User: How does a nanobody grip a surface made mostly of greasy helical side chains, with a tyrosine and a charged arginine among them? The target is a BON domain-containing protein from Streptomyces.

Target sequence: MPEGMLQGIVSRADLLKVFLRPDEDIEEEVRRTVVAYLFPAFSHAIHVNVHEGVVTLRGHVRDTSLVSVAVRLVRAVEGVVDVEPHLTGESTPPTSPESM

Starting nanobody: QVQLQESGGGLVQPGGSLRLSCAASGSPVSDLILGWYRQAPGKQREQVATIYPSGSIYYADSVKGRFTISRDNAKNTVYLQMNSLKPEDTAVYYCNALDPNDESAPFPSWGQGTQVTVSS

The two are predicted to dock like this:
């Protein structure tokens, strides 16, 4: 019933949210431009979660040397605040290059 | 930043062959993640093939066994050999490149594209 708090105040946090890129747009760009690019064989098995600009990558990859590249590419996507990588290698022994 | 120039597109009959070239400058191709993509009218751009500095190669299922990506370090050029071409291969083909060790270039560079048309 008392609506005065909503009528008279737009918080600065609300205004800052207007300038933030939607998480869904960040997620789609990360999936398309980073995950599919670096890990095409695993793109459907890598989960991308974005919450208020914090990107979490979770799953298994064959070439763990590309994880640091993934973090740098994600960090460069507009609107990304931070990146939390949880990408682990397969237990298959590396003996030769494989398709990704 | 890496700069890329594609060539070798054209009109070819079904069952024919073409070789696309992508000349790179700014970094040795042996250091780059190099890819070929294609976009048909009204469709999204799709990955065709990628070669990584390790020598690992990815092919889309639709082109496996028909297309071959390769690189020539002396000419600083990446190639896409396309055999047994089908009408569904008709598209603009783009190469791209990323230096995984150049933190100042956080996005792949793209060429301008070359048209491939497979038609009788």
């Amino acid at each position: 019933m008392p609506e005065g708090m909503l009528q008279g105040i737009v918080s600065r946090a609300d205004l800052l949210k207007v300038f933030l890129r939607p998480d869904e747009d960040i997620e789609e760009e990360v999936r398309r431009t980073v995950v599919a690019y670096l890990f095409p064989a695993f793109s459907h098995a890598i989960h991308v979660n974005v919450h208020e600009g914090v990107v979490t990558l979770r799953g298994h990859v064959r070439d763990t040397s590309l994880v640091s590249v993934a973090v740098r590419l994600v960090r460069a996507v507009e609107g990304v605040v931070d990146v939390e990588p949880h990408l682990t290698g397969e237990s298959t022994p590396p003996t030769s290059p494989e398709s990704m | 930043q890496v700069q890329l120039q594609e060539s070798g597109g054209g009109l070819v009959q079904p069952g024919g062959s073409l070789r696309l070239s992508c000349a790179a400058s700014g970094s040795p191709v042996s250091d780059l993640i190099l890819g070929w993509y294609r976009q048909a009218p009204g469709k999204q751009r799709e990955q065709v093939a990628t070669i990584y500095p390790s020598g690992s190669i990815y092919y889309a299922d639709s082109v496996k066994g028909r297309f071959t990506i390769s690189r020539d370090n002396a000419k600083n050029t990446v190639y896409l050999q396309m055999n047994s071409l089908k009408p569904e291969d008709t598209a603009v083909y783009y190469c791209n490149a990323l230096d995984p060790n150049d933190e100042s270039a956080p996005f792949p560079s793209w060429g301008q594209g070359t048209q491939v048309t497979v038609s009788s």

Reply: It has to cover the nonpolar groups without stranding polar ones away from water. At the start, the binder's CDR1, CDR2 and CDR3 all meet target Tyr37. CDR2 also reaches target Pro40 in a loop, while CDR3 lies against target Arg72, Leu73 and Ala76 on a helix. Numbering is sequential along each chain, with no antibody scheme. All structures and binding effects here come from computation, not experiment.

User: Binder Ile33, in CDR1, rests against target Tyr37. What does Ile33→Asn do?

Reply: It is predicted to be very harmful, and the starting design stays. The mutant has no reliable bound pose. Asparagine is similar in size but polar, so it probably makes a poor cover for the aromatic ring.

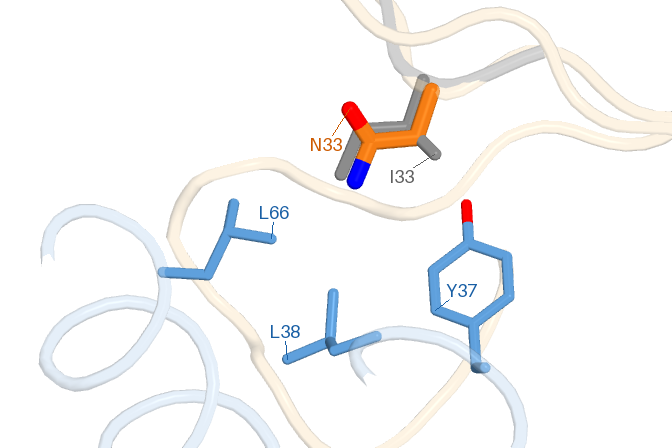
Ile33→Asn is laid onto the earlier pose near target Tyr37, Leu38 and Leu66, with the old side chain gray, the new one orange and the target blue. Throughout, dashed lines are the polar contacts of just the one model drawn; a bond that most other predictions lack is treated as absent in the text.

User: What about Gly55→Ala/Ala97→Leu/Leu98→Ile? Gly55 in CDR2 has no lasting contact. In CDR3, Ala97 grazes target Tyr37, and Leu98 sits against target Tyr37 and Leu73.

Reply: The predicted effect is strongly negative, with no dependable pose. Added bulk at 97 or earlier branching at 98 could spoil the fit around target Tyr37, but the three edits cannot be separated. None is kept.

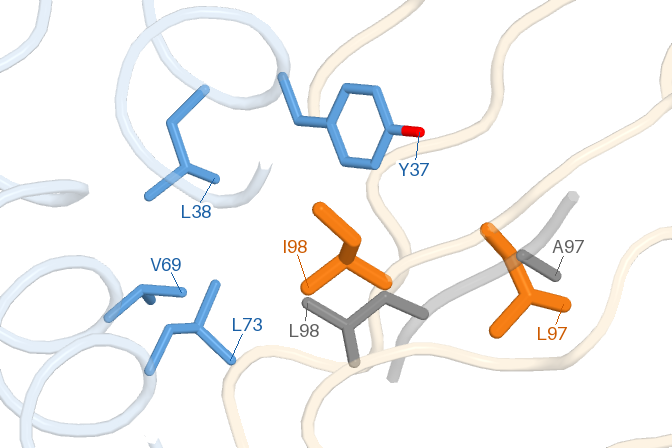
Leu98→Ile and Ala97→Leu are shown with target Tyr37, Leu38, Val69 and Leu73.

User: And Tyr52→Phe/Ile57→Thr/Glu103→Pro? In CDR2, Tyr52 hydrogen-bonds to the backbone of target Tyr37, and Ile57 makes no consistent contact. Glu103 in CDR3 leans on target Arg72.

Reply: This mutant is predicted to be beneficial and becomes the best design so far. Phe52 gives up the hydrogen bond and settles against target Leu38 and Leu66, while binder Tyr58 gains contact with target Ala41. Thr57 still has no consistent contact, and Pro103 only skims target Arg72. Losing the hydroxyl may let the ring sit among the leucines, though no edit can take the credit alone.

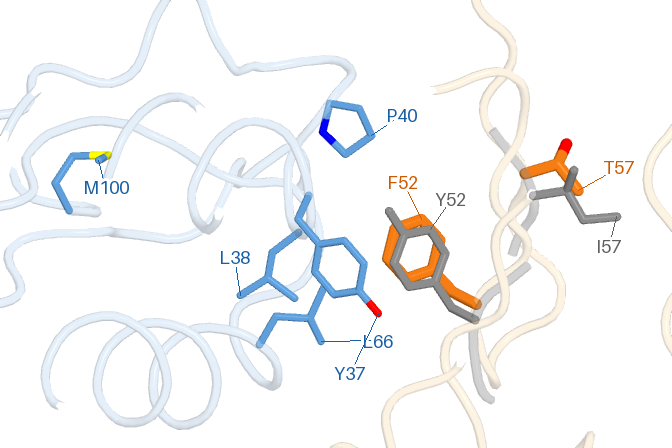
Tyr52→Phe and Ile57→Thr are shown with target Tyr37, Leu38, Pro40 and Leu66.

User: With Pro103 only skimming target Arg72, what happens on reverting it, Pro103→Glu?

Reply: That is predicted to be neutral, so Pro103 stays. Glutamate regains the contact with target Arg72 to no evident advantage, which suggests the preceding gain comes from the CDR2 edits.

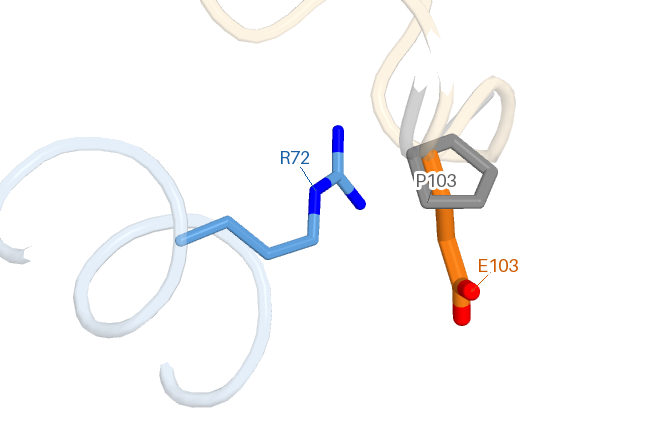
Pro103→Glu is shown beside target Arg72.

User: How does Leu98→Ile/Asp99→Glu/Pro103→Asp fare? Leu98 touches target Tyr37 and Leu73, Asp99 makes a backbone hydrogen bond to target Arg72, and Pro103 brushes that arginine.

Reply: It is predicted to be highly deleterious and is dropped. No convincing complex emerges. Both mutants containing Ile98 lose their pose, which casts suspicion on branching there, but each carries other edits too.

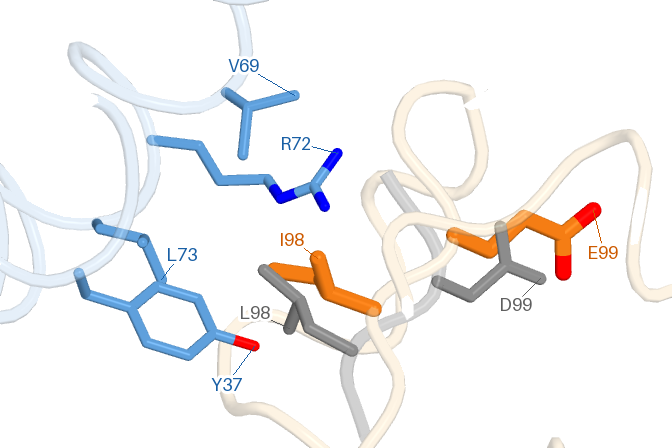
Leu98→Ile and Asp99→Glu are shown with target Tyr37, Val69, Arg72 and Leu73.

User: Pro100 in CDR3 makes a backbone hydrogen bond to target Arg72. What about Pro100→Val?

Reply: The predicted effect is positive, making this the best design so far. Val100 keeps the hydrogen bond and adds contact with target Val69. Its compact, branched side chain probably covers nonpolar surface that proline leaves open.

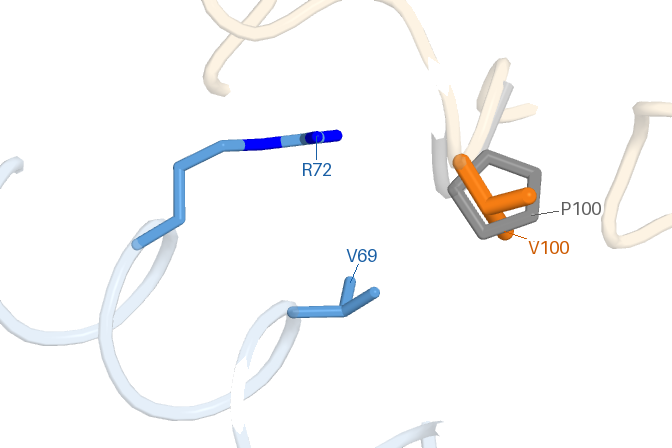
Pro100→Val is shown with target Val69 and Arg72.

User: Phe52 now lies against target Leu38, Pro40 and Leu66. What does Phe52→Leu do?

Reply: It is predicted to be very harmful, so Phe52 stays. Of those three partners, leucine retains only target Leu66. Being nonpolar seems insufficient here, and the broad ring is probably needed to span the patch.

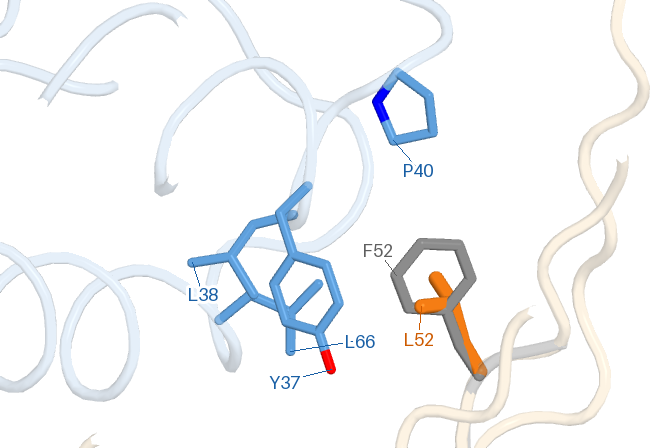
Phe52→Leu is shown with target Tyr37, Leu38, Pro40 and Leu66.

User: Consider Val100→Arg/Pro103→Arg/Pro108→Val. Val100 meets target Val69 and Arg72, Pro103 grazes target Arg72, and Pro108 in CDR3 rests on target Tyr37.

Reply: The predicted effect is severely negative, and the mutant, which has no trustworthy pose, is set aside. Two new positive charges near target Arg72 could repel it, although the loss of Pro108 may matter as well.

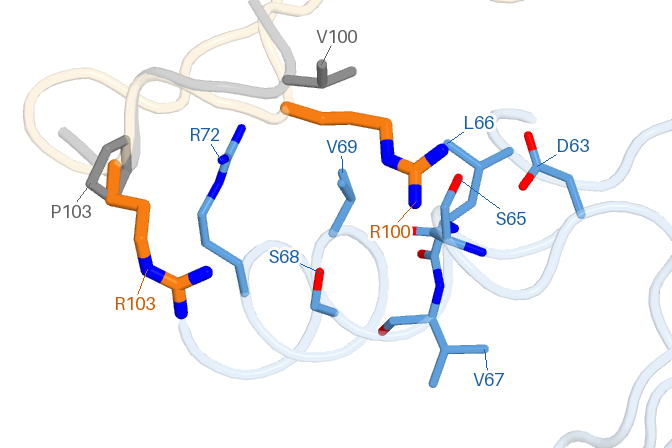
Val100→Arg and Pro103→Arg are laid onto the earlier pose near target Asp63, Leu66, Val69 and Arg72.

User: Pro106 in CDR3 sits against target Ala76. How about Pro106→Asn?

Reply: This is predicted to be helpful and gives the new best design so far. Asn106 touches the same alanine, so the contacts do not explain the gain. Releasing proline's backbone constraint might let the loop settle more comfortably.

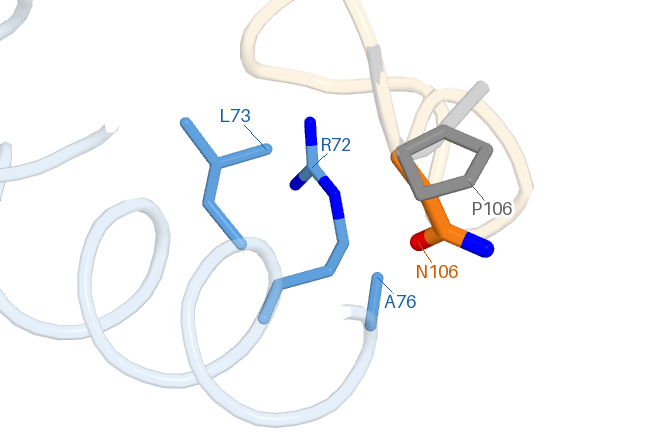
Pro106→Asn is shown with target Arg72, Leu73 and Ala76.

User: And Pro108→Leu, at the proline resting on target Tyr37?

Reply: That is predicted to be strongly deleterious, and Pro108 remains. Leucine still meets the tyrosine, so the contacts leave the loss unexplained. Proline may hold this end of CDR3 in shape, or its ring may stack better on the aromatic face.

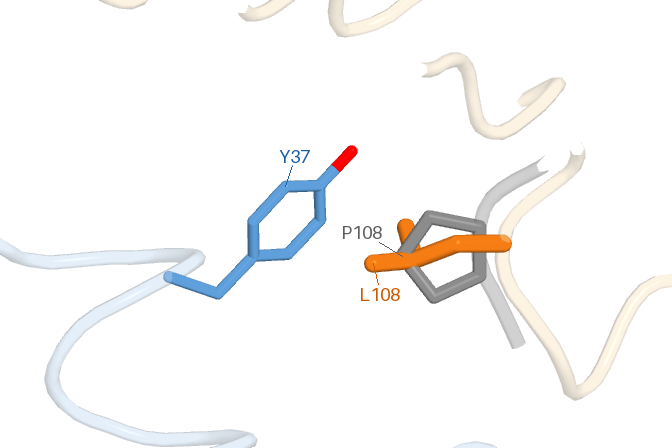
Pro108→Leu is shown beside target Tyr37.

User: Val100 touches target Val69 and bonds through its backbone to target Arg72. What follows from Val100→Asp?

Reply: A large negative effect is predicted, so valine stays. Asp100 makes only glancing contact with either residue, and binder Ile33 loses its contact with target Tyr37. Despite the nearby arginine, this position seems to face nonpolar surface, where a carboxylate is costly to bury.

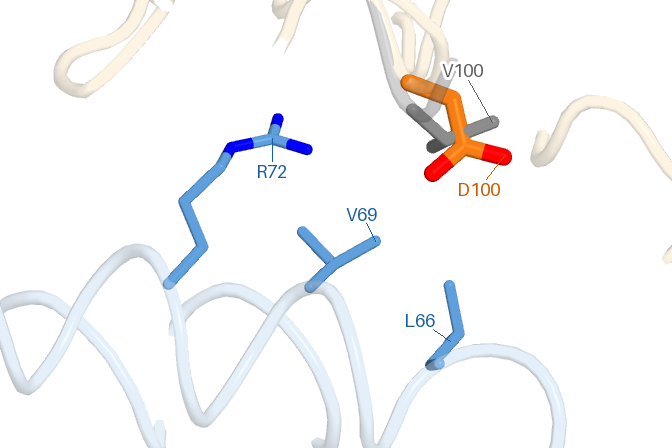
Val100→Asp is shown with target Leu66, Val69 and Arg72.

User: What of Asp99→Trp/Val100→Leu/Phe107→Trp? Asp99 and Val100 make backbone hydrogen bonds to target Arg72, Val100 also meets target Val69, and Phe107 in CDR3 covers target Ala76.

Reply: The combination is predicted to be very harmful and is not kept. Leu100 reaches target Leu66 and Val69, and binder Leu98 gains a backbone hydrogen bond to target Tyr37. However, positions 99 and 100 both lose their bonds to target Arg72, and Trp107 only brushes target Glu29, Leu73 and Ala76. The combined bulk may push the loop out of place.

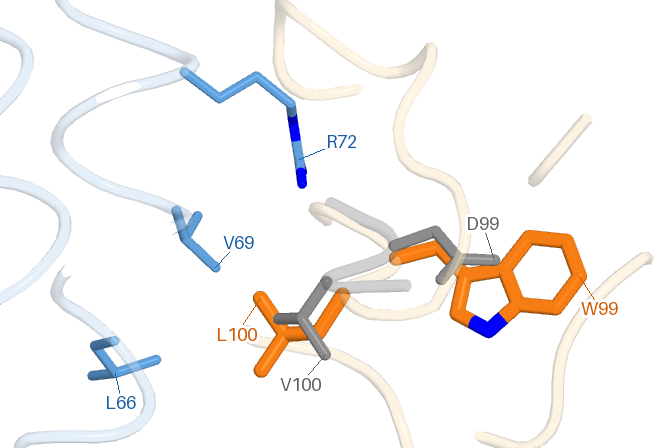
Val100→Leu and Asp99→Trp are shown with target Leu66, Val69 and Arg72.

User: How about Asn96→Ile/Ala105→Gly/Phe107→His, all in CDR3? Asn96 grazes target Tyr37, Ala105 makes a backbone hydrogen bond to target Arg72, and Phe107 lies on target Ala76.

Reply: This is predicted to be highly deleterious, leaving no credible pose, and none of it carries forward. Glycine could loosen the loop, and histidine is a more polar cover for target Ala76, but the blame cannot be assigned to one edit.

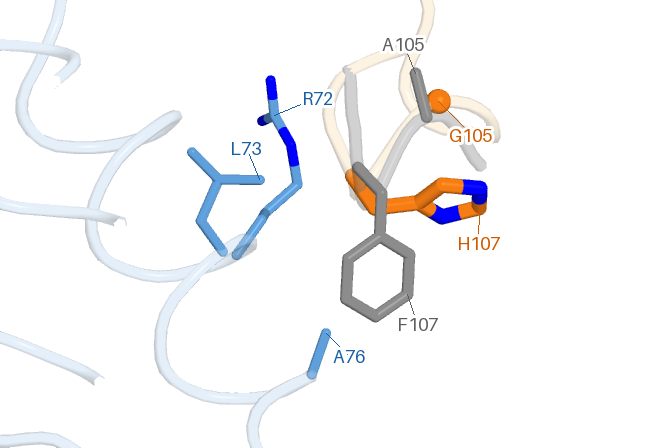
Ala105→Gly and Phe107→His are shown with target Arg72, Leu73 and Ala76.

User: Asp99 bonds through its backbone to target Arg72. What does Asp99→Asn do?

Reply: It is predicted to be harmless but no improvement, so Asp99 stays. Asn99 makes the same backbone bond, suggesting that the negative charge contributes little.

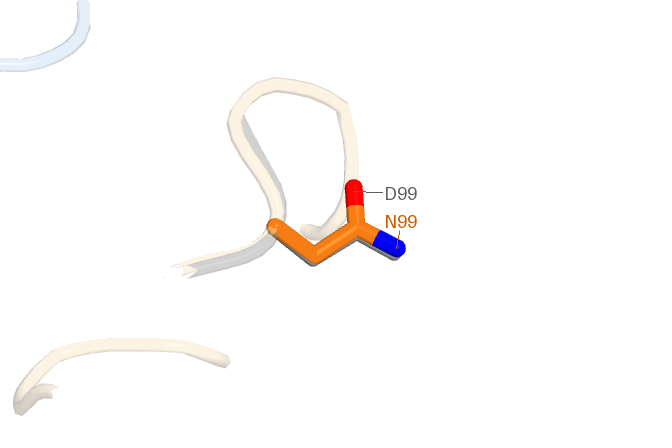
Asp99→Asn is shown, with no target residue close enough to be drawn.

User: And Phe52→Leu/Pro103→Glu/Asn106→Pro? Phe52 spans target Leu38, Pro40 and Leu66, Pro103 skims target Arg72, and Asn106 touches target Ala76.

Reply: The predicted effect is strongly negative, and the best design so far stands. Leu52 again keeps only target Leu66, Glu103 leans on target Arg72, and Pro106 meets target Ala76. Binder Ala105 loses its bond to the arginine. Leu52 is predicted to be very harmful alone and Pro106 undoes an earlier gain, so those two are the likely causes.

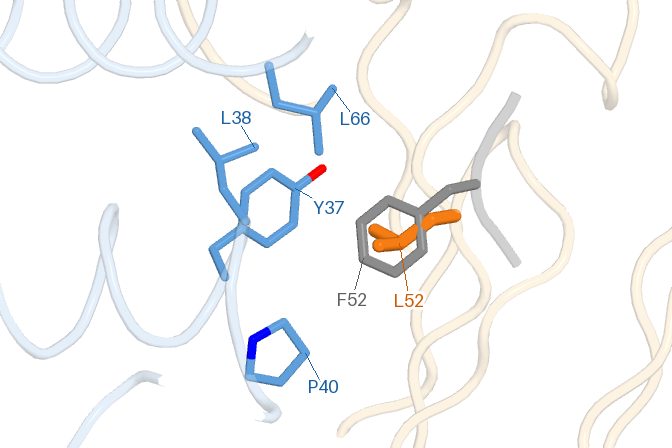
Phe52→Leu is shown with target Tyr37, Leu38, Pro40 and Leu66.

User: Tyr58 in CDR2 lies against target Pro40 and Ala41. What about Tyr58→Phe?

Reply: That is predicted to be neutral, and Tyr58 is retained. Phenylalanine keeps both contacts, so the ring appears to do the work with little help from the hydroxyl.

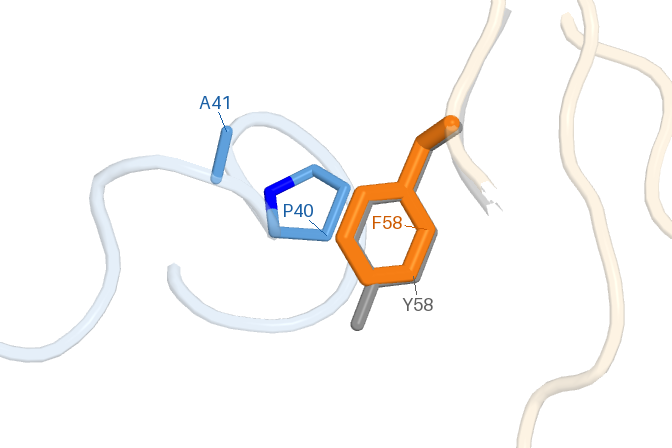
Tyr58→Phe is shown with target Pro40 and Ala41.

User: Ala105 makes a backbone hydrogen bond to target Arg72. How does Ala105→Leu fare?

Reply: It is predicted to be harmful, though less so than the other losses, and alanine stays. Leu105 keeps its own bond, but binder Asp99 loses its bond to the same arginine. The larger side chain may disturb the way the loop gathers around it.

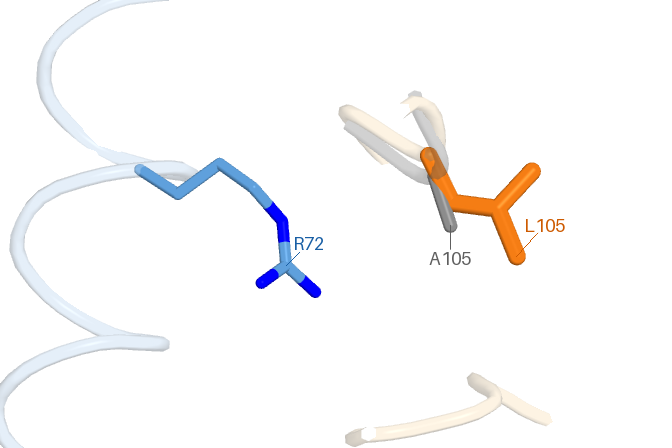
Ala105→Leu is shown beside target Arg72.

User: What about Phe52→Ile/Tyr58→His/Asp102→Asn? Phe52 covers target Leu38, Pro40 and Leu66, Tyr58 meets target Pro40 and Ala41, and Asp102 in CDR3 makes a backbone hydrogen bond to target Arg72.

Reply: This mutant is predicted to be very deleterious and is not kept. Ile52 touches target Asp63 and Leu66 but loses the other two partners. His58 keeps both contacts, while Asn102 has no lasting one. Losing the ring at 52 fits the leucine result, though the other edits may contribute.

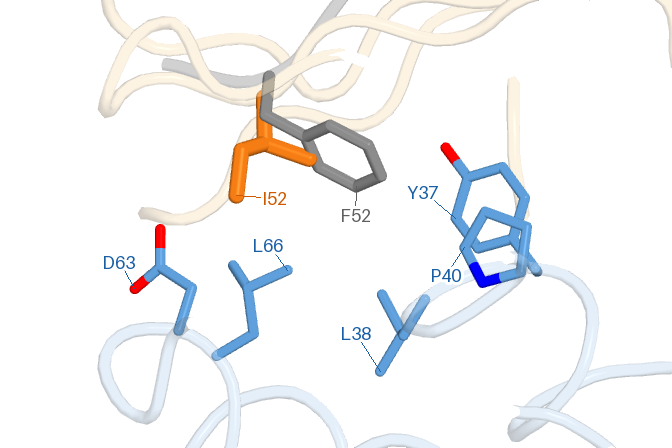
Phe52→Ile is shown with target Tyr37, Leu38, Pro40, Asp63 and Leu66.

User: Which design comes out best overall, and what does this target want?

Reply: The best carries Tyr52→Phe/Ile57→Thr/Pro100→Val/Glu103→Pro/Pro106→Asn. It is predicted to bind far better than the starting design, with a confidently modelled interface.

Final nanobody: QVQLQESGGGLVQPGGSLRLSCAASGSPVSDLILGWYRQAPGKQREQVATIFPSGSTYYADSVKGRFTISRDNAKNTVYLQMNSLKPEDTAVYYCNALDVNDPSANFPSWGQGTQVTVSS

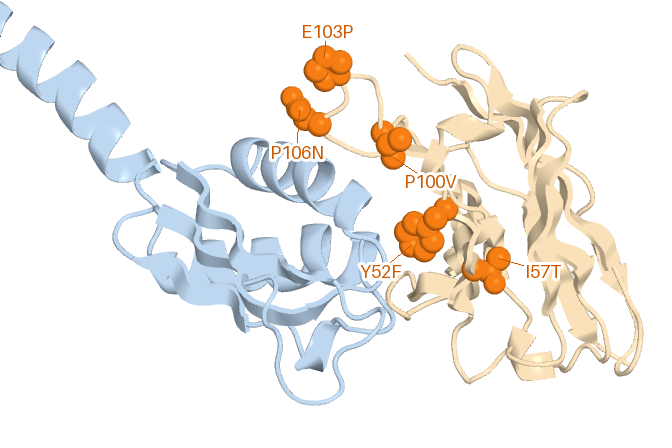
The whole final complex is shown with the target pale blue, the binder pale orange and the side chains that differ from the start as orange spheres.

The predictions favor closely fitted nonpolar contacts. Binder Ile33, Leu98 and Pro108 surround target Tyr37, with Leu98 also reaching target Leu73. Binder position 52 does best with a phenylalanine spanning target Leu38, Pro40 and Leu66, and position 58 accepts tyrosine or phenylalanine over target Pro40 and Ala41. A compact valine at binder position 100 suits target Val69. Binder Asn106 and Phe107 cover target Ala76, with asparagine preferred to proline at 106.

For target Arg72, the predictions favor backbone hydrogen bonds from binder residues 99, 100, 102 and 105, with a small side chain at 105. Negative charge at 99 or 103 brings no evident benefit. The edits to avoid on these predictions are asparagine at 33, aspartate at 100, and leucine at 52, 105 or 108. Isoleucine at 98, and tryptophans or arginines in CDR3, also look unfavorable, though they appear only alongside other edits.